# Designing a minibinder for a heavy metal-binding domain-containing protein

The target is a heavy metal-binding domain-containing protein from an Actinomycetes bacterium.

Target sequence: MINSPDEVTVVTTDHIVDEEIAETYGYVSSTSLSYFIVFKGRTVENSLDRAFNKIQFQAFREGADAIVGVRTHLEFQSQFLLITRVNVFMEGTMVVTKDEK

Starting binder sequence: SEIDEFLEGVRDNIEEVKAMPVYTERHRQMKIDNLNHNKEVLEYALEQLAGDPAVEDQKAEARELIAEIEEDVAKLEAQ

Predicted structure:
């Protein structure tokens, strides 16, 4: 059992090494929006981190301990000056795992 | 306008970040980093719009958002 959303394992593969999927709790998704300044060397990490955190929280609330098959989609939209809006869409499947025997 | 949409989006982002639960120090730091990033973008916008008298209301709103961010970060840092 896990005691914090941070403990929810998040992977892009459909399985977790050395663990079995005992149950699936279904689809989870999140979006996040952020802004960055073009040519400043800034990244989209804040939006990615928030979206990642949101699906972890949802899985944790549902009693899952992992999310598999995670996909991330980015959409960029120019605003004004050198400011760009980035939308992150993150999705996956919530599961409960057991150690393989 | 584009500037109004930008300010609304930043406000929405700030509210989203403020509502995030904090379970660990990592969560607290993530909120701080996100808020400070919004402040940086708002400061950039103010710098670029400094010579434009047509958008004084929008610049005032940006300054208000920066003040709100500074207050929220101070609260998070004091916890």
């Amino acid at each position: 059992m896990i005691n914090s959303p941070d403990e929810v394992t998040v992977v892009t593969t459909d399985h977790i090494v050395d663990e079995e999927i005992a149950e699936t709790y279904g689809y989870v998704s999140s979006t996040s929006l952020s802004y960055f300044i073009v040519f400043k060397g800034r990244t989209v990490e804040n939006s990615l981190d928030r979206a990642f955190n949101k699906i972890q929280f949802q899985a944790f609330r549902e009693g899952a301990d992992a999310i598999v098959g995670v996909r991330t989609h980015l959409e960029f939209q120019s605003q004004f000056l050198l400011i760009t809006r980035v939308n992150v869409f993150m999705e996956g499947t919530m599961v409960v795992t057991k150690d393989e025997k | 306008s584009e500037i109004d949409e930008f300010l609304e989006g930043v406000r929405d982002n700030i509210e989203e970040v403020k509502a995030m639960p904090v379970y660990t120090e990592r969560h607290r730091q993530m909120k701080i980093d996100n808020l400070n990033h919004n402040k940086e973008v708002l400061e950039y916008a103010l710098e670029q719009l400094a010579g434009d008298p047509a958008v004084e209301d929008q610049k005032a709103e940006a300054r208000e958002l920066i003040a709100e961010i500074e207050e929220d970060v101070a609260k998070l840092e004091a916890q």

Every structure and binding outcome described here is a computational prediction, not a measurement.

## Helix 2 and the binder's N-terminus

Round 1 introduces I3T/H27Q/M30F/N34Q, which is expected to reduce affinity. Binder Q34 keeps its hydrogen bond to target R50, but T3 only grazes target F80, and Q27 gives up the histidine's hydrogen bonds to target D6 and N53. These losses may outweigh the packing of binder F30 against target D49 and R50.

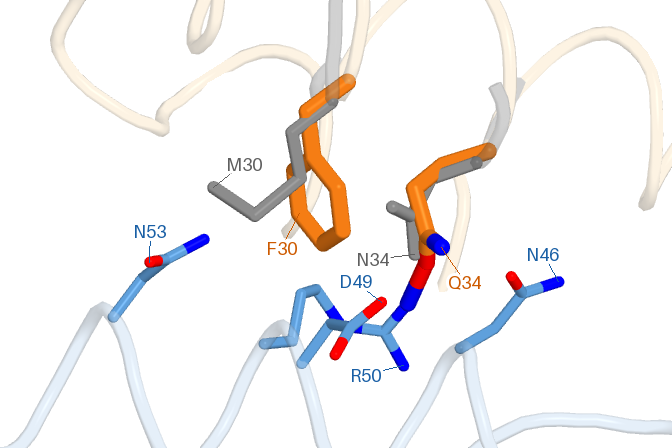
M30F and N34Q near target N46, D49, R50 and N53, with old side chains gray, new ones orange and target residues blue. Dashes in these pictures mark polar contacts in a single prediction; the discussion ignores those that don't recur across predictions.

In round 2, E2T/F6Y is expected to help, and the variant becomes the parent sequence, on which further mutations are made. Binder T2 packs against target Q79 and F80, which the glutamate hardly reached. Binder Y6 preserves the ring's contacts with target Y35, F80 and I83. Either mutation could be responsible.

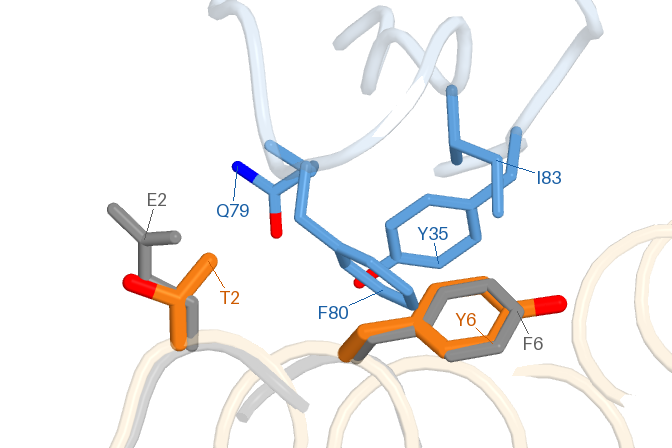
F6Y and E2T beside target Y35, Q79, F80 and I83.

Round 3 brings M30T/D33R/N34D/A45V, which is expected to enhance affinity and is carried forward. Binder D34 replaces a neutral hydrogen bond to target R50 with a salt bridge, and V45 reaches target F80. Binder T30 and R33 make little contact, so the charge pair and added hydrophobic packing are plausible explanations.

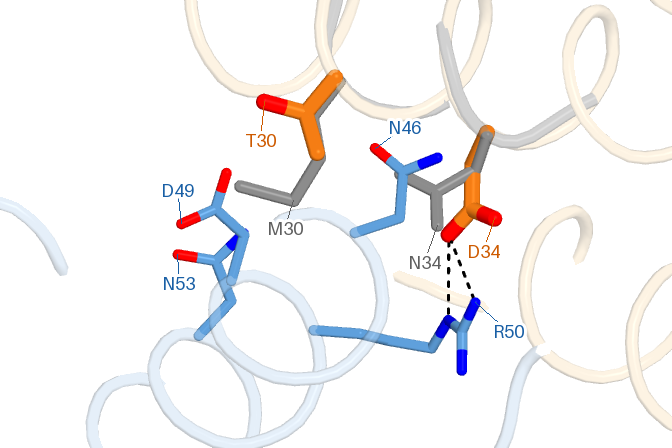
N34D and M30T with target N46, D49, R50 and N53.

## The target's strands and the binder's loop

Y6I/N13L, in round 4, is expected to hurt. Binder I6 rests against target Q79 instead of Y35 and F80. Binder L13 touches target R50, but its hydrocarbon side chain cannot reproduce the asparagine's hydrogen bond to the target backbone at L33.

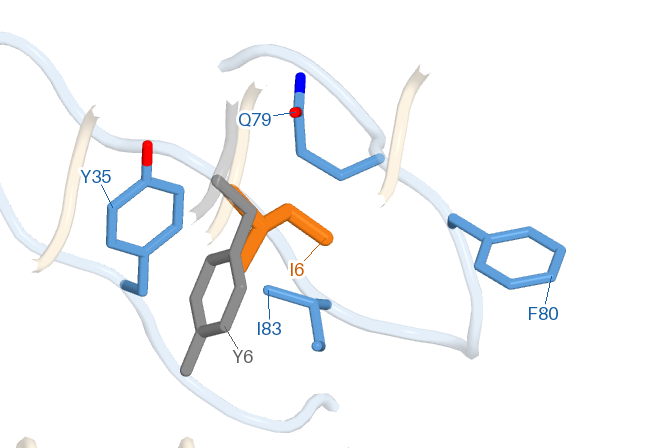
Y6I among target Y35, Q79, F80 and I83.

Round 5 combines Y6F/Y23M and is expected to reduce affinity. Binder F6 retains its aromatic partners. In the binder's loop, however, Y23 lay against target P5, F57 and F60, whereas M23 keeps only P5. A flexible chain may cover this patch less well than a ring.

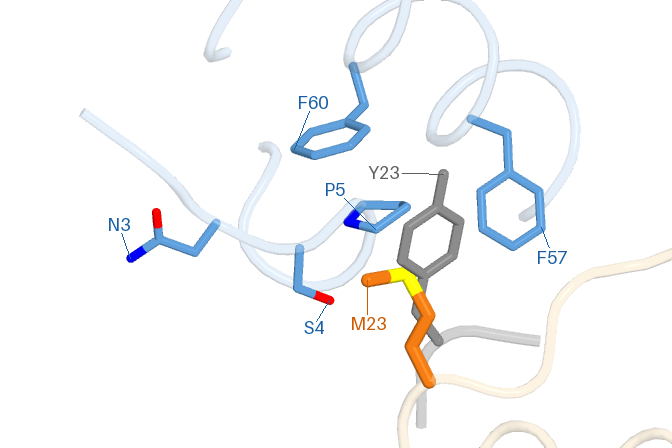
Y23M near target P5, F57 and F60.

Round 6 tests T2D/V41N, also expected to hurt. Binder D2 still touches target F80. Binder N41, in helix 2, gains a hydrogen bond to the backbone of target Y35 but loses valine's packing on Y35 and I83, probably a poor exchange on a hydrophobic surface.

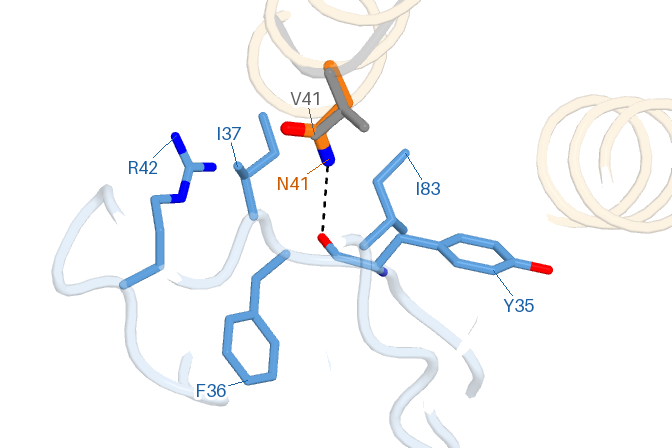
V41N beside target Y35, I37 and I83.

With T24V/L49F in round 7, affinity is expected to fall sharply. Valine lacks the hydroxyl through which binder T24 bonded to target D6, and binder R26 and H27 lose their polar links to that aspartate too. Binder F49 adds contact with target F80, apparently without compensating.

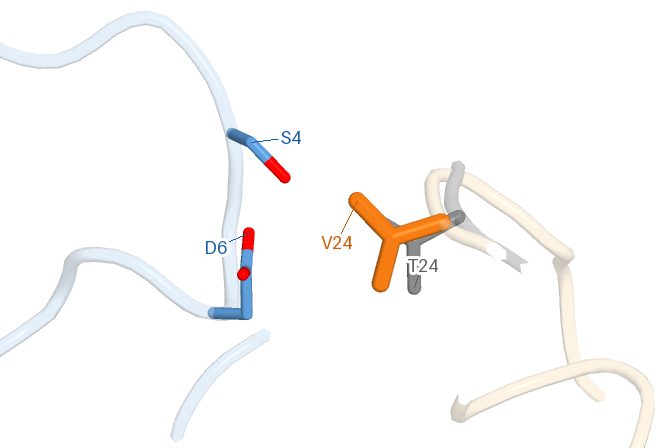
T24V next to target S4 and D6.

## The target's charged helix and its surroundings

Round 8 makes R26Y/H37T, which is expected to enhance affinity and gives the new parent sequence. Binder T37 hydrogen-bonds to target N46, where the histidine bonded to the backbone of target Y35. Binder R33 gains a salt bridge with target E45, and binder M20 reaches target K54. These gains may offset the loss of polar links from binder positions 24, 26 and 27 to target D6.

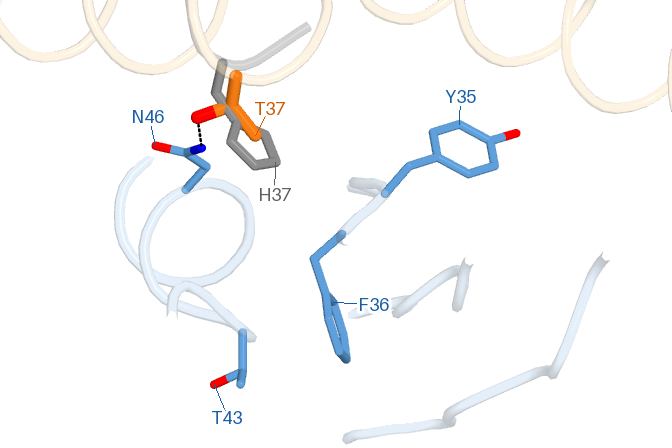
H37T with target Y35, F36, T43 and N46.

N13D/V41N, in round 9, is expected to hurt considerably. Binder D13 forms a salt bridge with target R50 but abandons the backbone of target L33, while binder N41 again sacrifices packing on target I83. A new charge pair evidently does not ensure a better design.

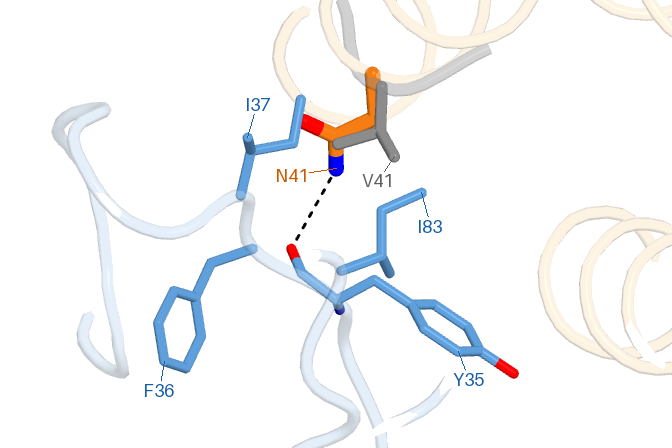
V41N against target Y35, F36, I37 and I83.

In round 10, M20I/E40K is expected to reduce affinity greatly. The binder's long M20 spanned target R50, N53, K54 and F57, whereas the shorter, branched isoleucine reaches only R50. Reversing the charge of binder E40 also removes its salt bridge with target K40. Both losses could matter.

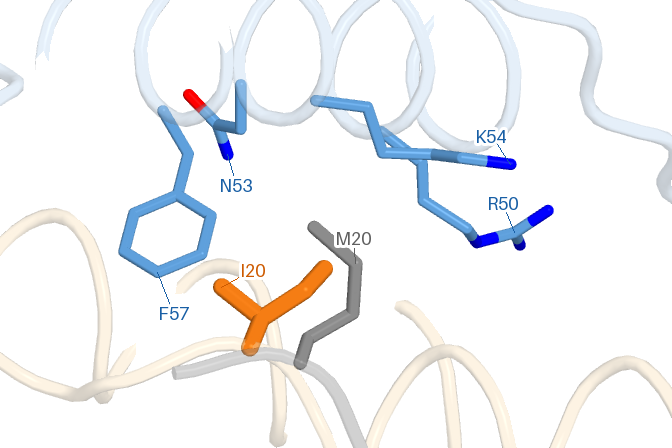
M20I near target R50, N53, K54 and F57.

Round 11 applies D34N alone, and it is expected to hurt substantially. Binder N34 still hydrogen-bonds to target R50, but the salt bridge is gone. Because the two side chains are nearly the same size, the comparison points to the negative charge as the valuable feature.

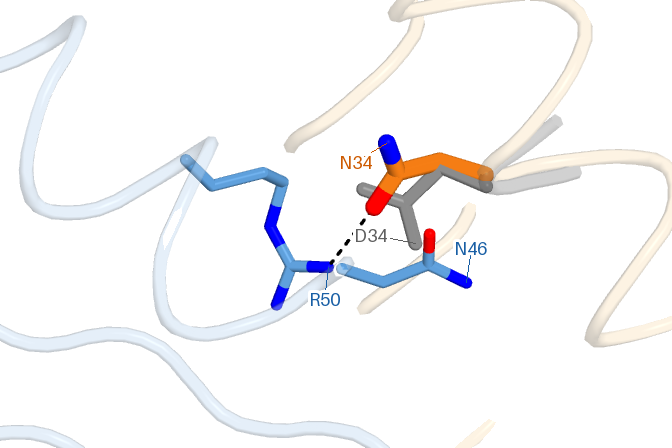
D34N with target N46 and R50.

## The aromatic patches

Round 12 introduces I3V/Y6R/P21S/R33K, expected to reduce affinity severely. The variant has no reliably predicted binding arrangement, so its contacts cannot be assessed. In the parent sequence, I3 and Y6 covered target F80, P21 met target F57, and R33 paired with target E45 and D49. No single mutation can be blamed.

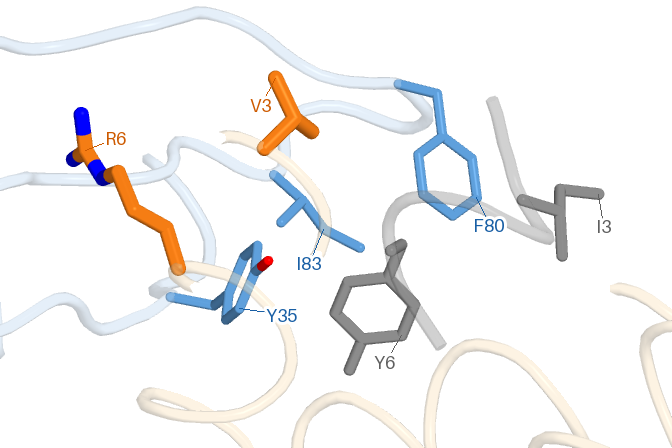
Y6R and I3V near target Y35, F80 and I83, with the variant laid onto the parent sequence's pose.

H27Y, the only mutation in round 13, is expected to hurt. Binder Y27 keeps target F57, adds packing on target D6 and N53, and hydrogen-bonds to the D6 backbone, although binder M20 loses target K54. The contacts do not readily explain the result.

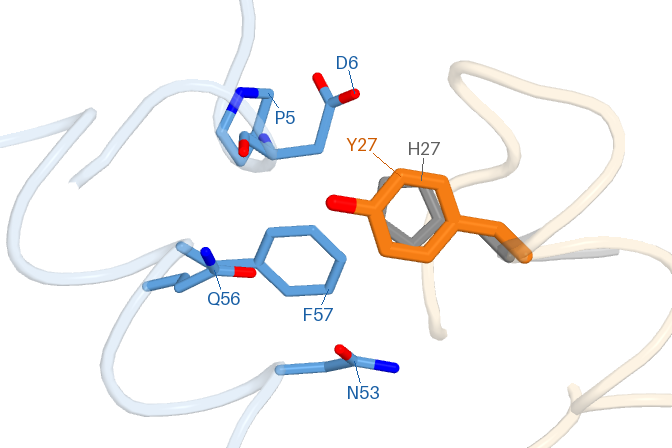
H27Y among target D6, N53 and F57.

Round 14 tries Y23W, which is expected to leave affinity essentially unchanged. The binder's larger ring keeps target P5 and F60 and trades F57 for S4, apparently an even exchange. The parent sequence retains tyrosine.

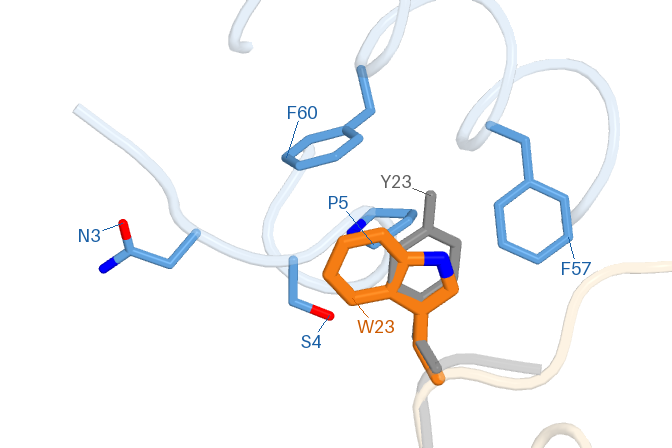
Y23W beside target S4, P5, F57 and F60.

## Helix 1 and its neighbors

For Y6F/E16Q in round 15, the expectation is reduced affinity. Binder F6 keeps target Y35 and F80 and adds I83, but neutral Q16 loses the glutamate's salt bridges with target R50 and K54. The lost charge is a likely cause, though both variants restoring F6 fare worse, so the tyrosine hydroxyl may also matter.

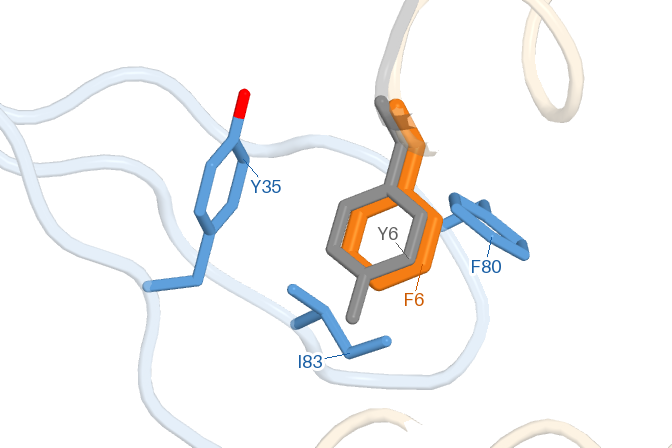
Y6F with target Y35, F80 and I83.

Round 16 pairs I3P/G9P and is expected to hurt badly. Binder P3 still meets target F80, while P9 scarcely reaches target L33 and Y35. Proline lacks the backbone NH needed for helical hydrogen bonding, so distortion of helix 1 is a reasonable inference.

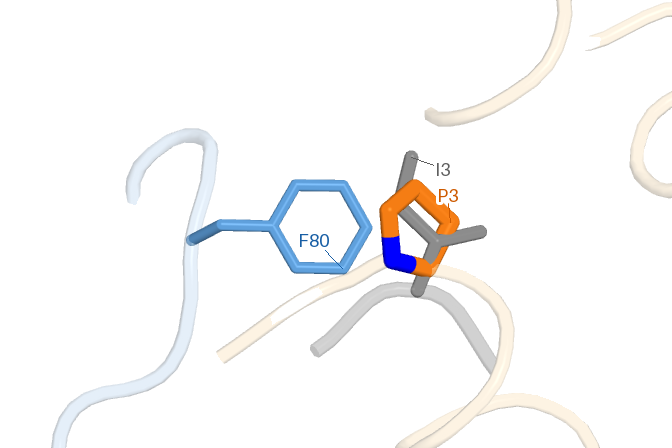
I3P next to target F80.

A large drop in affinity is expected from I3A/E16K/H27N/Q48M in round 17. Binder A3 and M48 keep their respective target partners, F80 and L81, but N27 loses target F57. Binder K16 makes no lasting contact, plausibly because target R50 and K54 repel its positive charge.

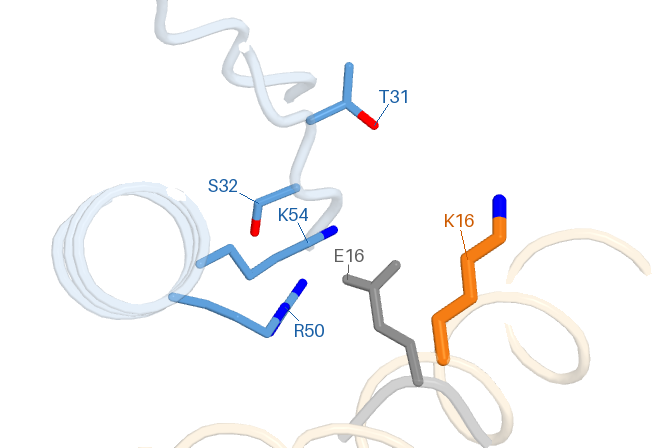
E16K near target T31, S32, R50 and K54.

E16M/Y23F, in round 18, is expected to hurt markedly. Binder F23 preserves packing on target P5, F57 and F60, while M16 touches target K54 without forming either salt bridge. This again suggests a need for an acid at binder position 16, although the mutation is not isolated.

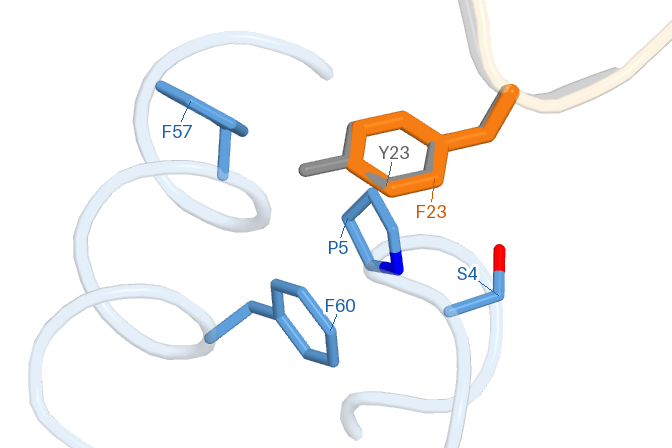
Y23F against target P5, F57 and F60.

Round 19 makes the single mutation G9V, which is expected to enhance affinity and is kept. Glycine hardly touched the target, whereas binder V9 packs on target L33 and Y35, probably filling vacant space along the strand. Binder N13 also gains packing on target L33 and a hydrogen bond to target R50.

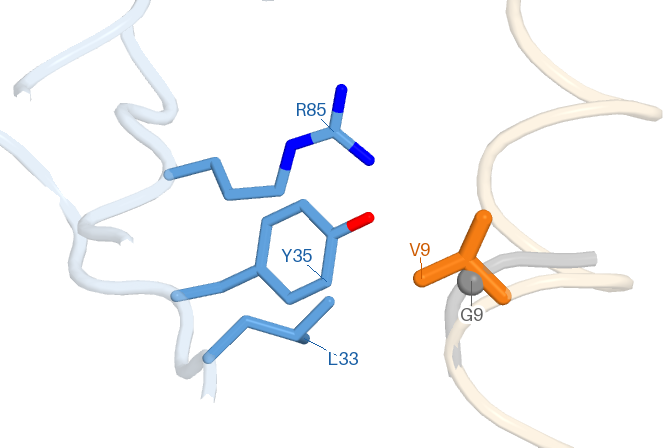
G9V beside target L33, Y35 and R85.

## What the target wants from a binder

The best design carries E2T/F6Y/G9V/R26Y/M30T/D33R/N34D/H37T/A45V. It is expected to bind far more strongly than the starting sequence, and its interface is predicted with confidence.

Final binder sequence: STIDEYLEVVRDNIEEVKAMPVYTEYHRQTKIRDLNTNKEVLEYVLEQLAGDPAVEDQKAEARELIAEIEEDVAKLEAQ

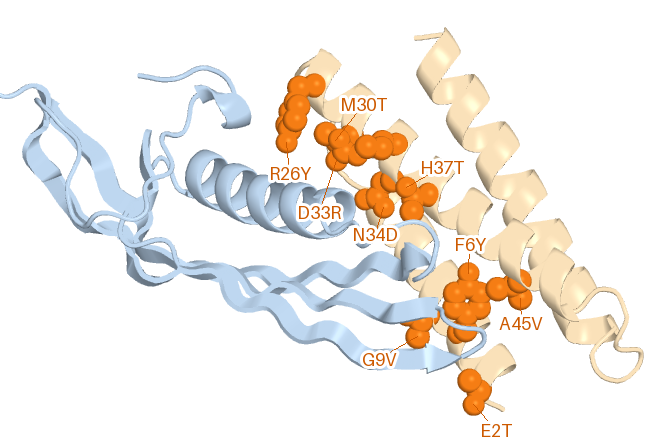
The final complex, with the target pale blue, the binder pale orange and side chains that differ from the start shown as orange spheres.

The predictions favor hydrophobic cover for target L33, Y35, I37, F80, L81 and I83. Binder I3, Y6, V9 and V10 supply it from helix 1, and V41, Y44, V45 and L49 from helix 2. Target P5, F57 and F60 appear to suit an aromatic ring at binder position 23, supported on F57 by the long M20, P21 and H27.

Along the target's charged helix, the predictions favor complementary charges: binder E16 and D34 facing target R50, with E16 also reaching K54, and binder R33 facing target E45 and D49. Binder E40 pairs with target K40, while N13 and T37 add hydrogen bonds to target R50 and N46, respectively. The clearest evidence supports aspartate at binder position 34 and valine at position 9, each tested by a single mutation.

The predictions disfavor neutralizing D34 or placing tyrosine at binder position 27. Less certainly, since these mutations came in combinations, they argue against removing the binder's acids at 16 and 40, replacing its rings at 6 and 23 with nonaromatic side chains, putting asparagine at 41, or introducing proline into helix 1.